# Designing a nanobody against a plastocyanin-like domain-containing protein

The target is a plastocyanin-like domain-containing protein from a Candidatus Rokubacteria bacterium.

Target sequence: MRVLLFFLLLVPGLGGCGRGGEVARKEFQLTLRQGALPADQQVIRVHQGDEVILRWTTDEPRSIHLHGHDIEKQLTPGAAVAMWFVARATGRFPIMLHGQQEGDEPILGYLEVYPR

Starting nanobody, numbered sequentially along the chain: QVQLQESGGGLVQPGGSLRLSCAASGSTVSFDAMGWYRQDPGKGRELVALILKDGSANYAGSVKGRFTISRDNAKNTVYLEMSSLKPEDTAVYYCNAILLTRDGLLDEFWGQGTQVTVSS

Folding the sequences together gives this model.
Amino acid sequence: MRVLLFFLLLVPGLGGCGRGGEVARKEFQLTLRQGALPADQQVIRVHQGDEVILRWTTDEPRSIHLHGHDIEKQLTPGAAVAMWFVARATGRFPIMLHGQQEGDEPILGYLEVYPR
Amino acid sequence: QVQLQESGGGLVQPGGSLRLSCAASGSTVSFDAMGWYRQDPGKGRELVALILKDGSANYAGSVKGRFTISRDNAKNTVYLEMSSLKPEDTAVYYCNAILLTRDGLLDEFWGQGTQVTVSS
Repeated sequence: MRVLLFFLLLVPGLGGCGRGGEVARKEFQLTLRQGALPADQQVIRVHQGDEVILRWTTDEPRSIHLHGHDIEKQLTPGAAVAMWFVARATGRFPIMLHGQQEGDEPILGYLEVYPR
Repeated sequence: QVQLQESGGGLVQPGGSLRLSCAASGSTVSFDAMGWYRQDPGKGRELVALILKDGSANYAGSVKGRFTISRDNAKNTVYLEMSSLKPEDTAVYYCNAILLTRDGLLDEFWGQGTQVTVSS
């Protein structure tokens, strides 16, 4: 629950401000390997109202979905696949990998949408 | 080839109004989003307003209540009504459009920009 702005290596300007509440475009590169994200990609922090682009690459064909925004994507090696949305609902939303077995949906990470 | 053409920029006094327009050509389908960004010299482009295909709009806090974005999907055109203009609104304004393909690719298009100058 600490200030997320200190953890956003991909957005270096966020550390500056209690005055920054501006809606912005936030872009994230997410590299799925063997059904997992690197630790530094597992939590995606944005603020309510941000335009969000998640660009996925993968080493193997996978199906993923983002809860709370009802976005499902099929990932194919060799192509970058985008999830694009406006983060309207605040909260913590799991990103799920569709497993090989019924009911097996490991969590890849989370989208965290903070109030402004 | 998709092309975006902005118009409506100019010089205006503080407190004045302008209407920006951006017409898209070369696309047979409506864009998933259209929007306006602005840029000061030497800085990155910042989001001003974004409007989705369904008409829902999102604004930067600095312009909320003063600017209104709208779109005409049949004409592939986006508008920005700017009122109560301030000197800090001075920037080059760029039109932006986003198209998501069936394959999950994101195509993005930019106009050439139109200057807005707010000065007495």

All structures and binding outcomes here are predictions from modelled complexes, and none is measured.

## Trial 1: Ser56Trp

With Ser56Trp in CDR2, the binder is predicted to bind the target more readily. Serine offers a hydrogen bond to the target's Arg88, whereas tryptophan packs against both Arg88 and Val86. A broad indole ring suits such a patch, since it can cover a valine and lie along an arginine side chain.

Around it, binder Asp32 settles on target Trp84, Leu52 reaches Val86, and Asp54 forms a salt bridge with Arg88. These gains apparently outweigh the loss of binder Tyr37's hydrogen bond to Arg25 and the packing of Leu47 on Ala24 and Leu50 on Glu51. This variant becomes the working design.

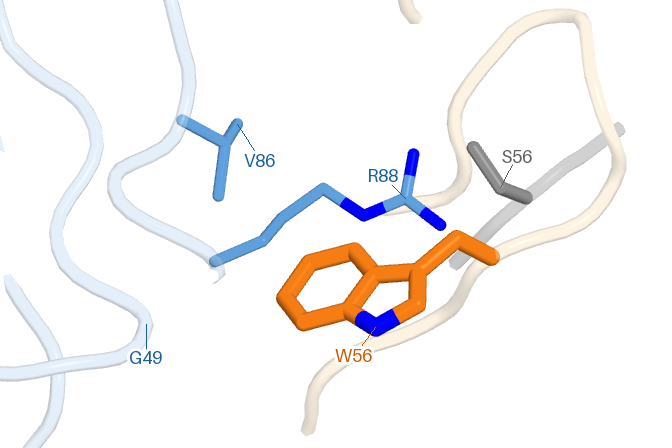
Ser56Trp beside target Gly49, Val86 and Arg88, with the old side chain gray, the new one orange and target residues blue. Dashes in these pictures mark polar contacts in a single prediction; the text follows the consensus of the predictions, so the two can differ.

## Trial 2: Leu52His and Glu108Tyr

Leu52His in CDR2 and Glu108Tyr in CDR3 are together expected to weaken the complex greatly. Leu52 normally packs on target Trp84 and Val86, and Glu108 forms a salt bridge with Arg25. The variant docks differently: His52 lies against target Arg45 and Tyr114, hydrogen bonding to the latter, while Tyr108 rests on Pro115.

Giving up a hydrophobic contact and a charge pair at once may destabilize the original pose, though this trial cannot divide the blame. Neither substitution is kept.

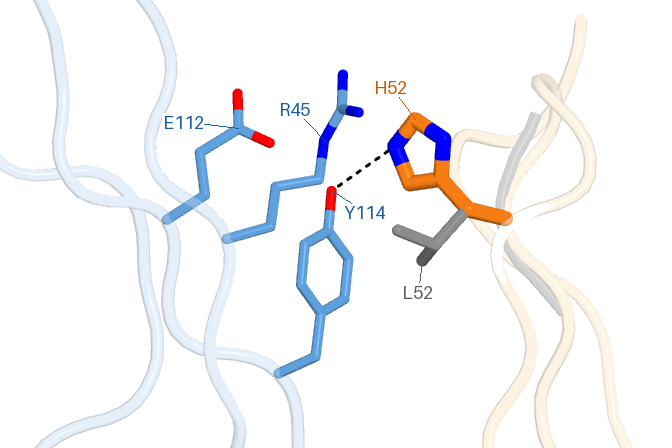
Leu52His near target Arg45, Glu112 and Tyr114, with the old binder laid onto the new pose.

## Trial 3: Asp54Trp

Modelled with the target, the CDR2 variant Asp54Trp appears to be a weaker binder. The aspartate pairs with target Arg88, but the tryptophan finds no stable partner. Binder Asp32 also leaves Trp84, although Tyr37 regains its bond to Arg25 and Leu47 packs on Val23 and Ala24.

The likely problem is that a complementary charge is traded for a large ring with nothing to cover. Asp54 stays.

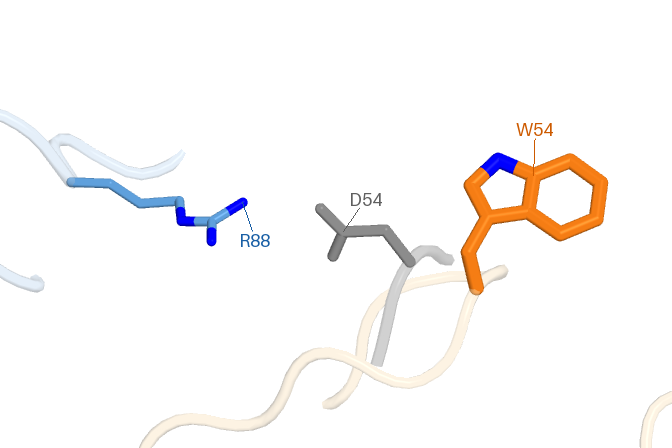
Asp54Trp with target Arg88.

## Trial 4: Leu52His

Applied alone to the working design, Leu52His is predicted to disfavor binding strongly. The leucine sits on target Trp84 and Val86, while the histidine variant cannot be placed on the target with any confidence.

This substitution is therefore enough to cause a large loss without Glu108Tyr. I infer that the patch needs a nonpolar, aliphatic partner, and that a flat, polar imidazole fits it poorly. Leu52 is retained.

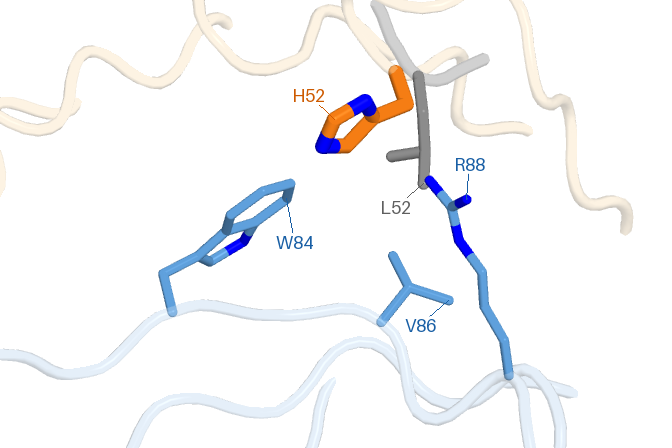
Leu52His with target Trp84, Val86 and Arg88.

## Trial 5: Ile98Asn and Leu100Tyr

If tested, the CDR3 pair Ile98Asn and Leu100Tyr should come out far behind the working design. Ile98 packs on target Trp84, whereas Leu100 only grazes Lys73, Ala82 and Trp84. No reliable pose emerges for the variant.

Asparagine may be too polar to replace the isoleucine against the indole, or tyrosine too bulky for its place. The two effects cannot be separated, and both substitutions are dropped.

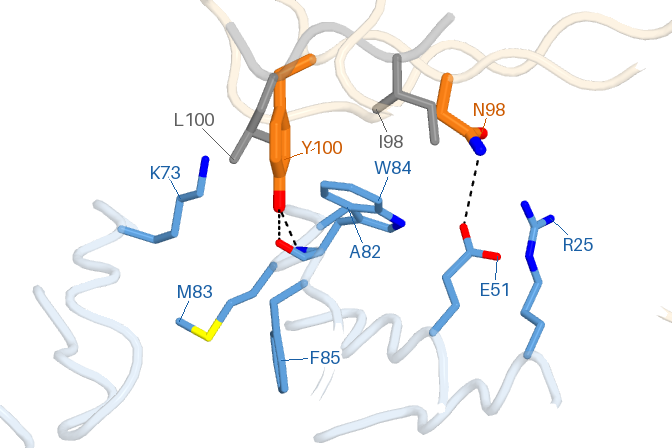
Ile98Asn and Leu100Tyr near target residues including Lys73, Ala82 and Trp84.

## Trial 6: Gly104Glu

Gly104Glu in CDR3 is likely a wash for predicted binding. The glycine makes a main-chain hydrogen bond with target Ala82. Glutamate instead packs against Lys73 and hydrogen bonds to the backbone of Gln74, without forming a salt bridge.

Binder Leu47 and Leu106 gain packing on Val23 and Ala82 respectively, while Asp32 loses Trp84. The exchanges seem to cancel, and the working design keeps its glycine.

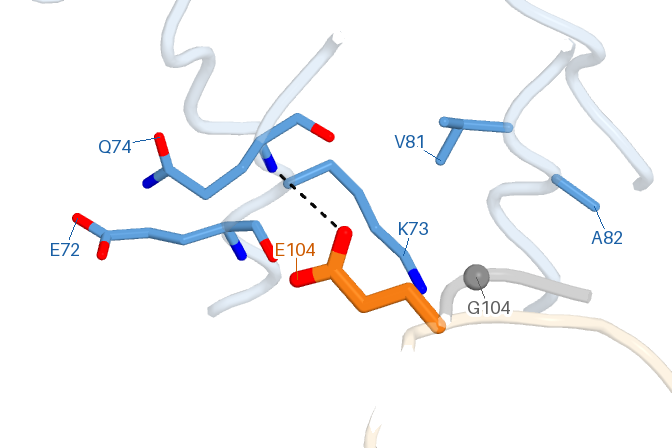
Gly104Glu near target Lys73, Gln74, Val81 and Ala82.

## Trial 7: Leu100Asp

With Leu100Asp in CDR3, the binder is predicted to engage the target more readily. Leucine only brushes target Lys73, Ala82 and Trp84. Aspartate forms a salt bridge with Lys73 and packs on Trp84, and binder Leu47 picks up Val23.

Position 100 lies where an aromatic surface meets a positive charge, and a short acidic side chain can apparently use both. Asp100 joins Trp56 in the working design.

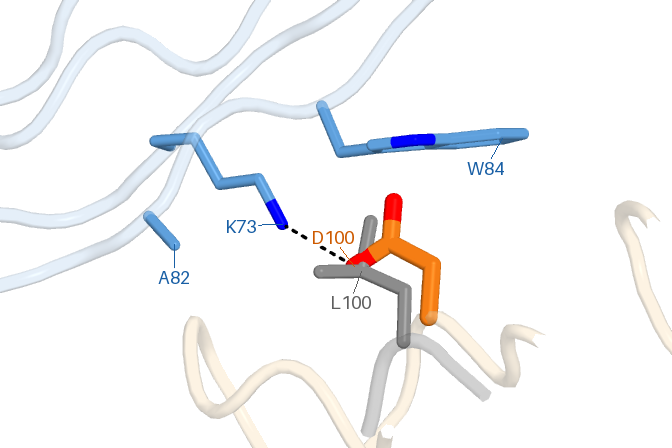
Leu100Asp with target Lys73, Ala82 and Trp84.

## Trial 8: Gly104Pro

Gly104Pro is expected to leave the strength of the complex about unchanged. Proline preserves the glycine's main-chain bond with target Ala82 and adds packing on Val81.

Elsewhere, binder Tyr37, Leu47 and Ser62 gain contacts with Arg25, Ala24 and Glu22 respectively. In return, Asp32 leaves Trp84, Leu52 leaves Val86 and Asp54 loses its salt bridge to Arg88. Contact seems to move from one side of the interface to the other with no net benefit, so proline is not adopted.

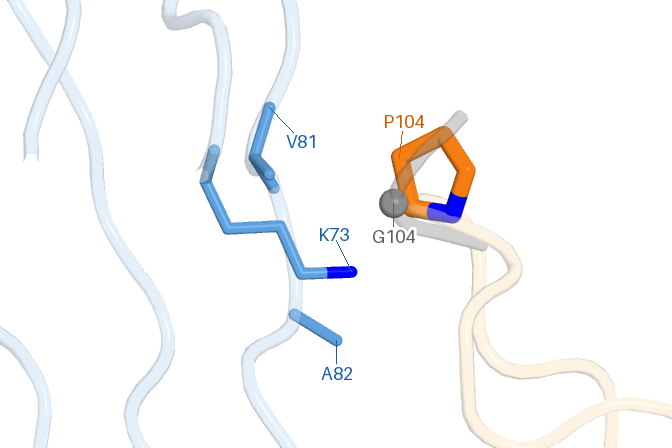
Gly104Pro with target Lys73, Val81 and Ala82.

## Trial 9: Asn58Tyr

In the modelled complex, Asn58Tyr in CDR2 looks like a weaker binder. Asparagine packs on target Val23 and hydrogen bonds to the backbone of Gly49. Tyrosine touches both residues but loses the hydrogen bond.

Binder Thr101 gains a backbone bond to Lys73, but Glu108 comes close to the like-charged target Glu51. That repulsion, the lost bond and the bulk of the ring could all contribute. The substitution is set aside.

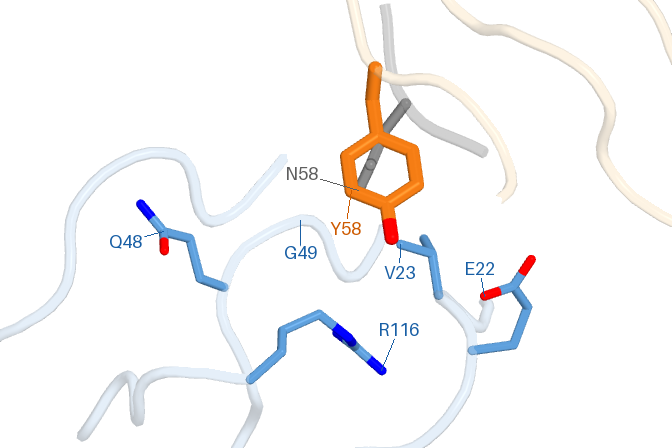
Asn58Tyr near target residues including Val23, Gln48 and Gly49.

## Trial 10: Asn58Gly and Tyr59Leu

Made together in CDR2, Asn58Gly and Tyr59Leu are predicted to favor binding. Glycine gives up the asparagine's packing on target Val23 and its bond to Gly49, and only skims Gly21 and Val23. Where Tyr59 scarcely reached Val23, Leu59 now hydrogen bonds backbone to backbone with Gly21 and Val23.

The pose shifts. Binder Tyr37 packs on and hydrogen bonds to Arg25, and Leu47 regains Ala24. The backbone bonds from binder Gly61 to Glu22 and Gly104 to Ala82 are lost, as is Leu106's packing on Ile53.

Removing the side chain at 58 plausibly lets the two main chains approach and pair, although neither substitution can be credited alone. Both enter the working design.

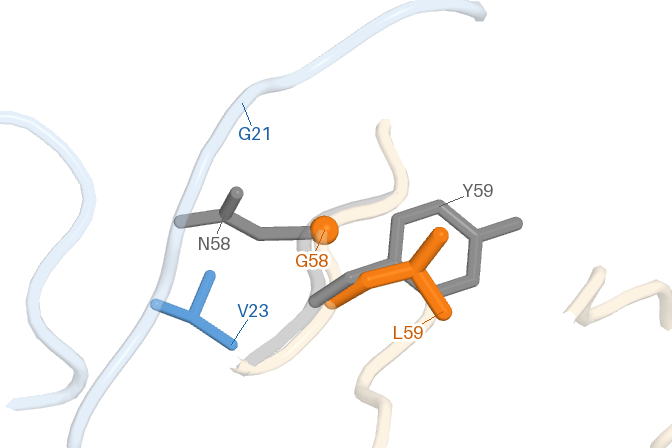
Asn58Gly and Tyr59Leu with target Gly21 and Val23, with the old binder laid onto the new pose.

## Trial 11: Thr101Glu and Arg102Asn

In a binding test, Thr101Glu with Arg102Asn should come out level with the working design. In CDR3, Thr101 has a backbone bond to target Lys73, and Arg102 only grazes Glu72. Glu101 holds no lasting contact, and Asn102 merely brushes Lys73.

Binder Gly104 recovers its main-chain bond with Ala82, perhaps offsetting the one lost. An acid near the lysine does not guarantee a salt bridge, and the pair is not kept.

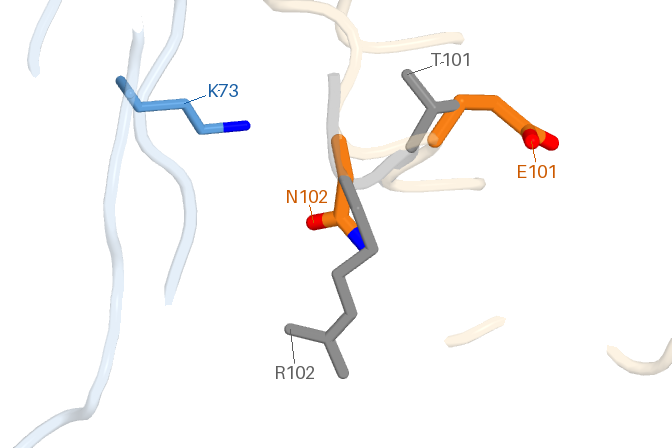
Thr101Glu and Arg102Asn with target Lys73.

## Trial 12: Arg102Asn and Asp103Asn

Arg102Asn with Asp103Asn probably makes no difference to predicted binding. Arg102's faint contact with target Glu72 disappears, and position 103 has no steady partner as either aspartate or asparagine. Binder Gly104 again bonds with Ala82.

This part of CDR3 seems to face mostly solvent, where neutralizing the charges matters little. The working design is unchanged.

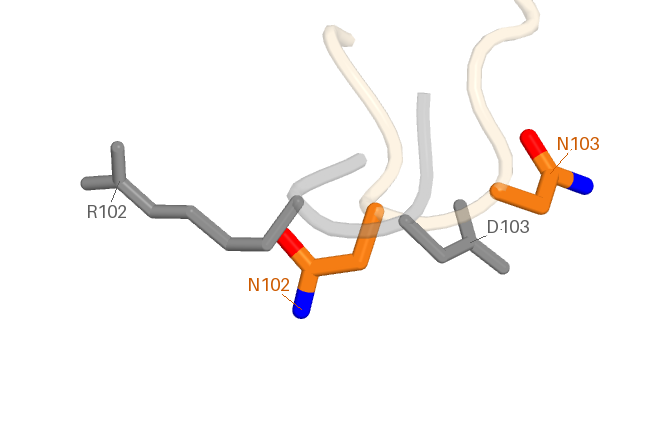
Arg102Asn and Asp103Asn, with no target residue close enough to be drawn.

## Trial 13: Ser30Asn and Gly104Glu

Carrying Ser30Asn and Gly104Glu, the binder is predicted to bind much as before. Position 30 in CDR1 makes no sustained target contact with either side chain. Gly104 now only skims target Lys73, Val81 and Ala82, and the glutamate just grazes Lys73, while binder Thr101 loses its backbone bond to that lysine.

As in trial 6, an acid at 104 forms no charge pair. Neither substitution is carried forward.

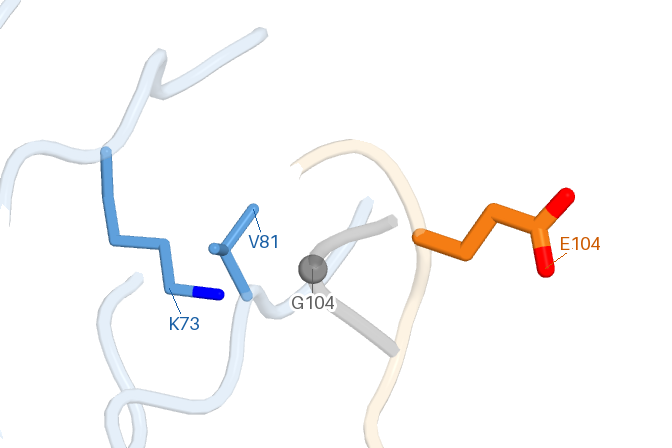
Gly104Glu with target Lys73 and Val81.

## Trial 14: Leu59Phe and Gly104Ala

Leu59Phe and Gly104Ala are expected to leave the complex about as stable as it was. Phe59 keeps the leucine's main-chain bonds with target Gly21 and Val23, suggesting that this contact depends little on the side chain.

Ala104 improves on the glycine's glancing contact by packing on Val81 and bonding with the Ala82 backbone, but binder Trp56 loses its packing on Gly20. With no net gain, the working design stands.

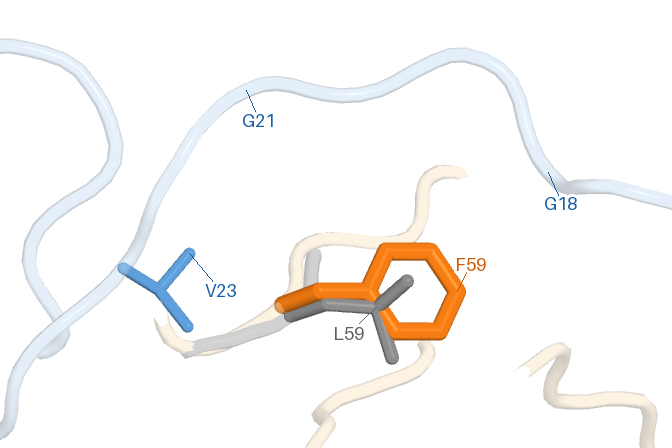
Leu59Phe with target Gly18, Gly21 and Val23.

## Trial 15: Asp103Asn

The modelled Asp103Asn variant seems no different as a binder. Neither side chain holds a contact with the target, and the loss of binder Thr101's backbone bond to Lys73 has no evident cost. The charge at 103 appears unimportant to the interface, and aspartate remains.

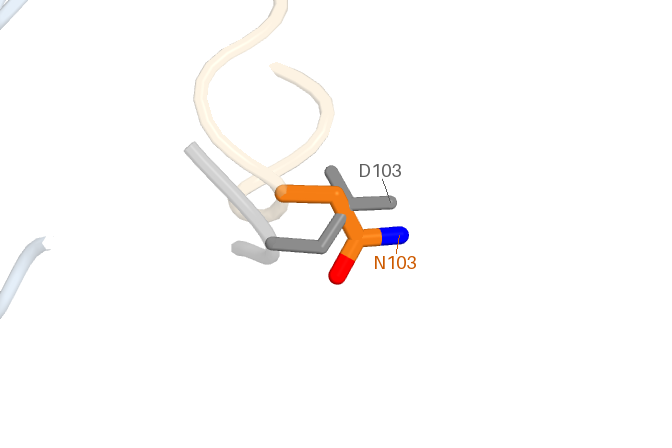
Asp103Asn, with no target residue near enough to show.

## Trial 16: Arg102Asn

On its own, Arg102Asn is computed to be neutral for binding. The arginine's marginal contact with target Glu72 goes, and asparagine supplies nothing in its place. Binder Gly104 regains Ala82 and Leu106 regains Ile53, while Thr101 loses Lys73.

The loop seems able to exchange these small contacts at little cost. The substitution is not adopted.

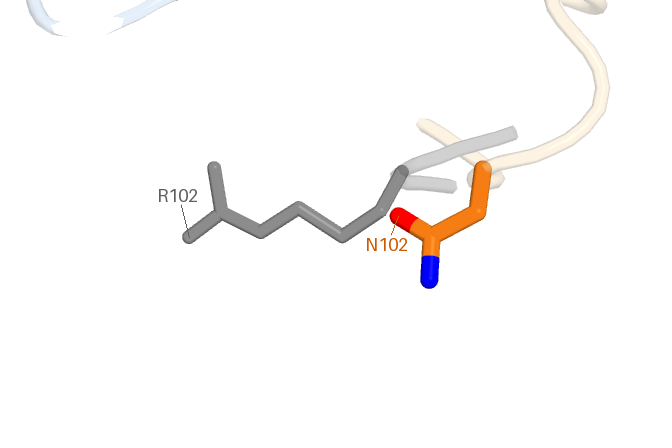
Arg102Asn, with no target residue within drawing range.

## Trial 17: Gly104Trp

If tested, Gly104Trp should finish about even with the working design. Glycine lightly touches target Lys73, Val81 and Ala82, and tryptophan makes no persistent contact at all.

Glutamate, proline, alanine and tryptophan have now all been tolerated here, which suggests an open edge of the interface. Gly104 stays.

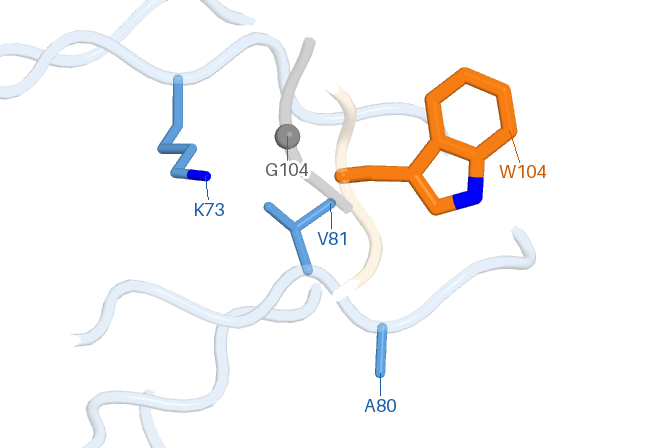
Gly104Trp near target Lys73, Ala80 and Val81.

## Trial 18: Gly58Ala

Gly58Ala is likely a setback for predicted binding. Glycine only skims target Gly21 and Val23, whereas alanine packs on Val23 and the pose shifts. Binder Tyr37 and Leu47 lose their packing on Arg25, and Trp56 leaves Gly20. New contacts from Leu50 to Val86 and from the Gly61 and Ser62 backbones to Glu22 do not compensate.

Even a methyl group seems to disturb the close approach to this target segment, consistent with the poor showing of tyrosine in trial 9. Gly58 is retained.

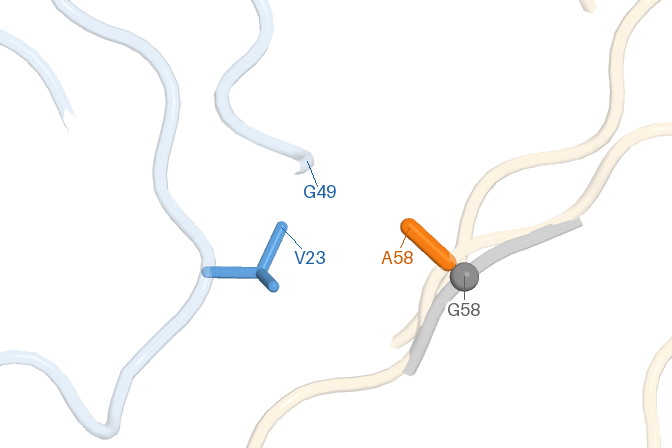
Gly58Ala with target Val23 and Gly49, with the old binder laid onto the new pose.

## The final design

The best design is the one from trial 10, carrying Ser56Trp, Asn58Gly, Tyr59Leu and Leu100Asp. It is predicted to bind far better than the starting nanobody, and its interface is modelled with confidence.

Final sequence: QVQLQESGGGLVQPGGSLRLSCAASGSTVSFDAMGWYRQDPGKGRELVALILKDGWAGLAGSVKGRFTISRDNAKNTVYLEMSSLKPEDTAVYYCNAILDTRDGLLDEFWGQGTQVTVSS

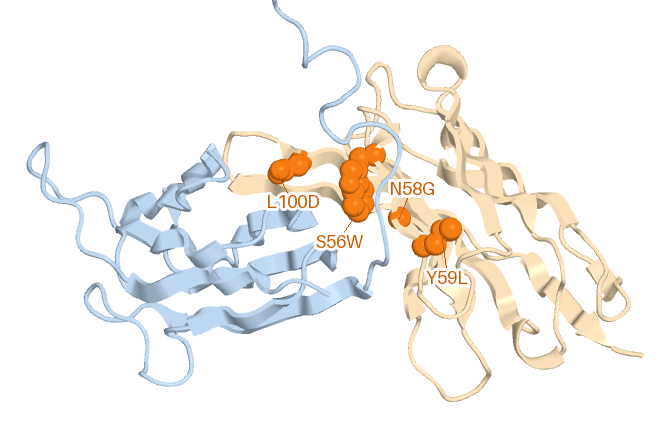
The whole final complex, with the target pale blue, the binder pale orange and side chains that differ from the start as orange spheres.

## What this target wants from a binder

The predictions favor largely nonpolar cover over the target's Trp84 and Val86. Binder Leu52 touches both, Ala33, Ile98 and Leu106 help surround Trp84, and a large aromatic at 56 spans Val86 and Arg88 while reaching Gly20, Val23 and Gly49.

Around that patch, the models favor acids facing the target's basic residues: binder Asp54 with Arg88, Asp100 with Lys73 and Glu108 with Arg25. Leu100Asp gives the clearest evidence, since Glu108 was never changed alone. Framework Tyr37 adds hydrogen bonds to target Arg25 and Glu51, with Leu47 and Leu50 packing alongside.

Along the target's Gly20 to Val23 loop, the preference is for main-chain pairing through binder Ala57 and position 59, with glycine at 58 and either leucine or phenylalanine at 59.

The predictions argue against histidine at 52, tryptophan at 54, alanine or tyrosine at 58, and the combination of Asn98 with Tyr100. Binder positions 30 and 101 to 104 tolerate the substitutions tried, but offer no predicted gain.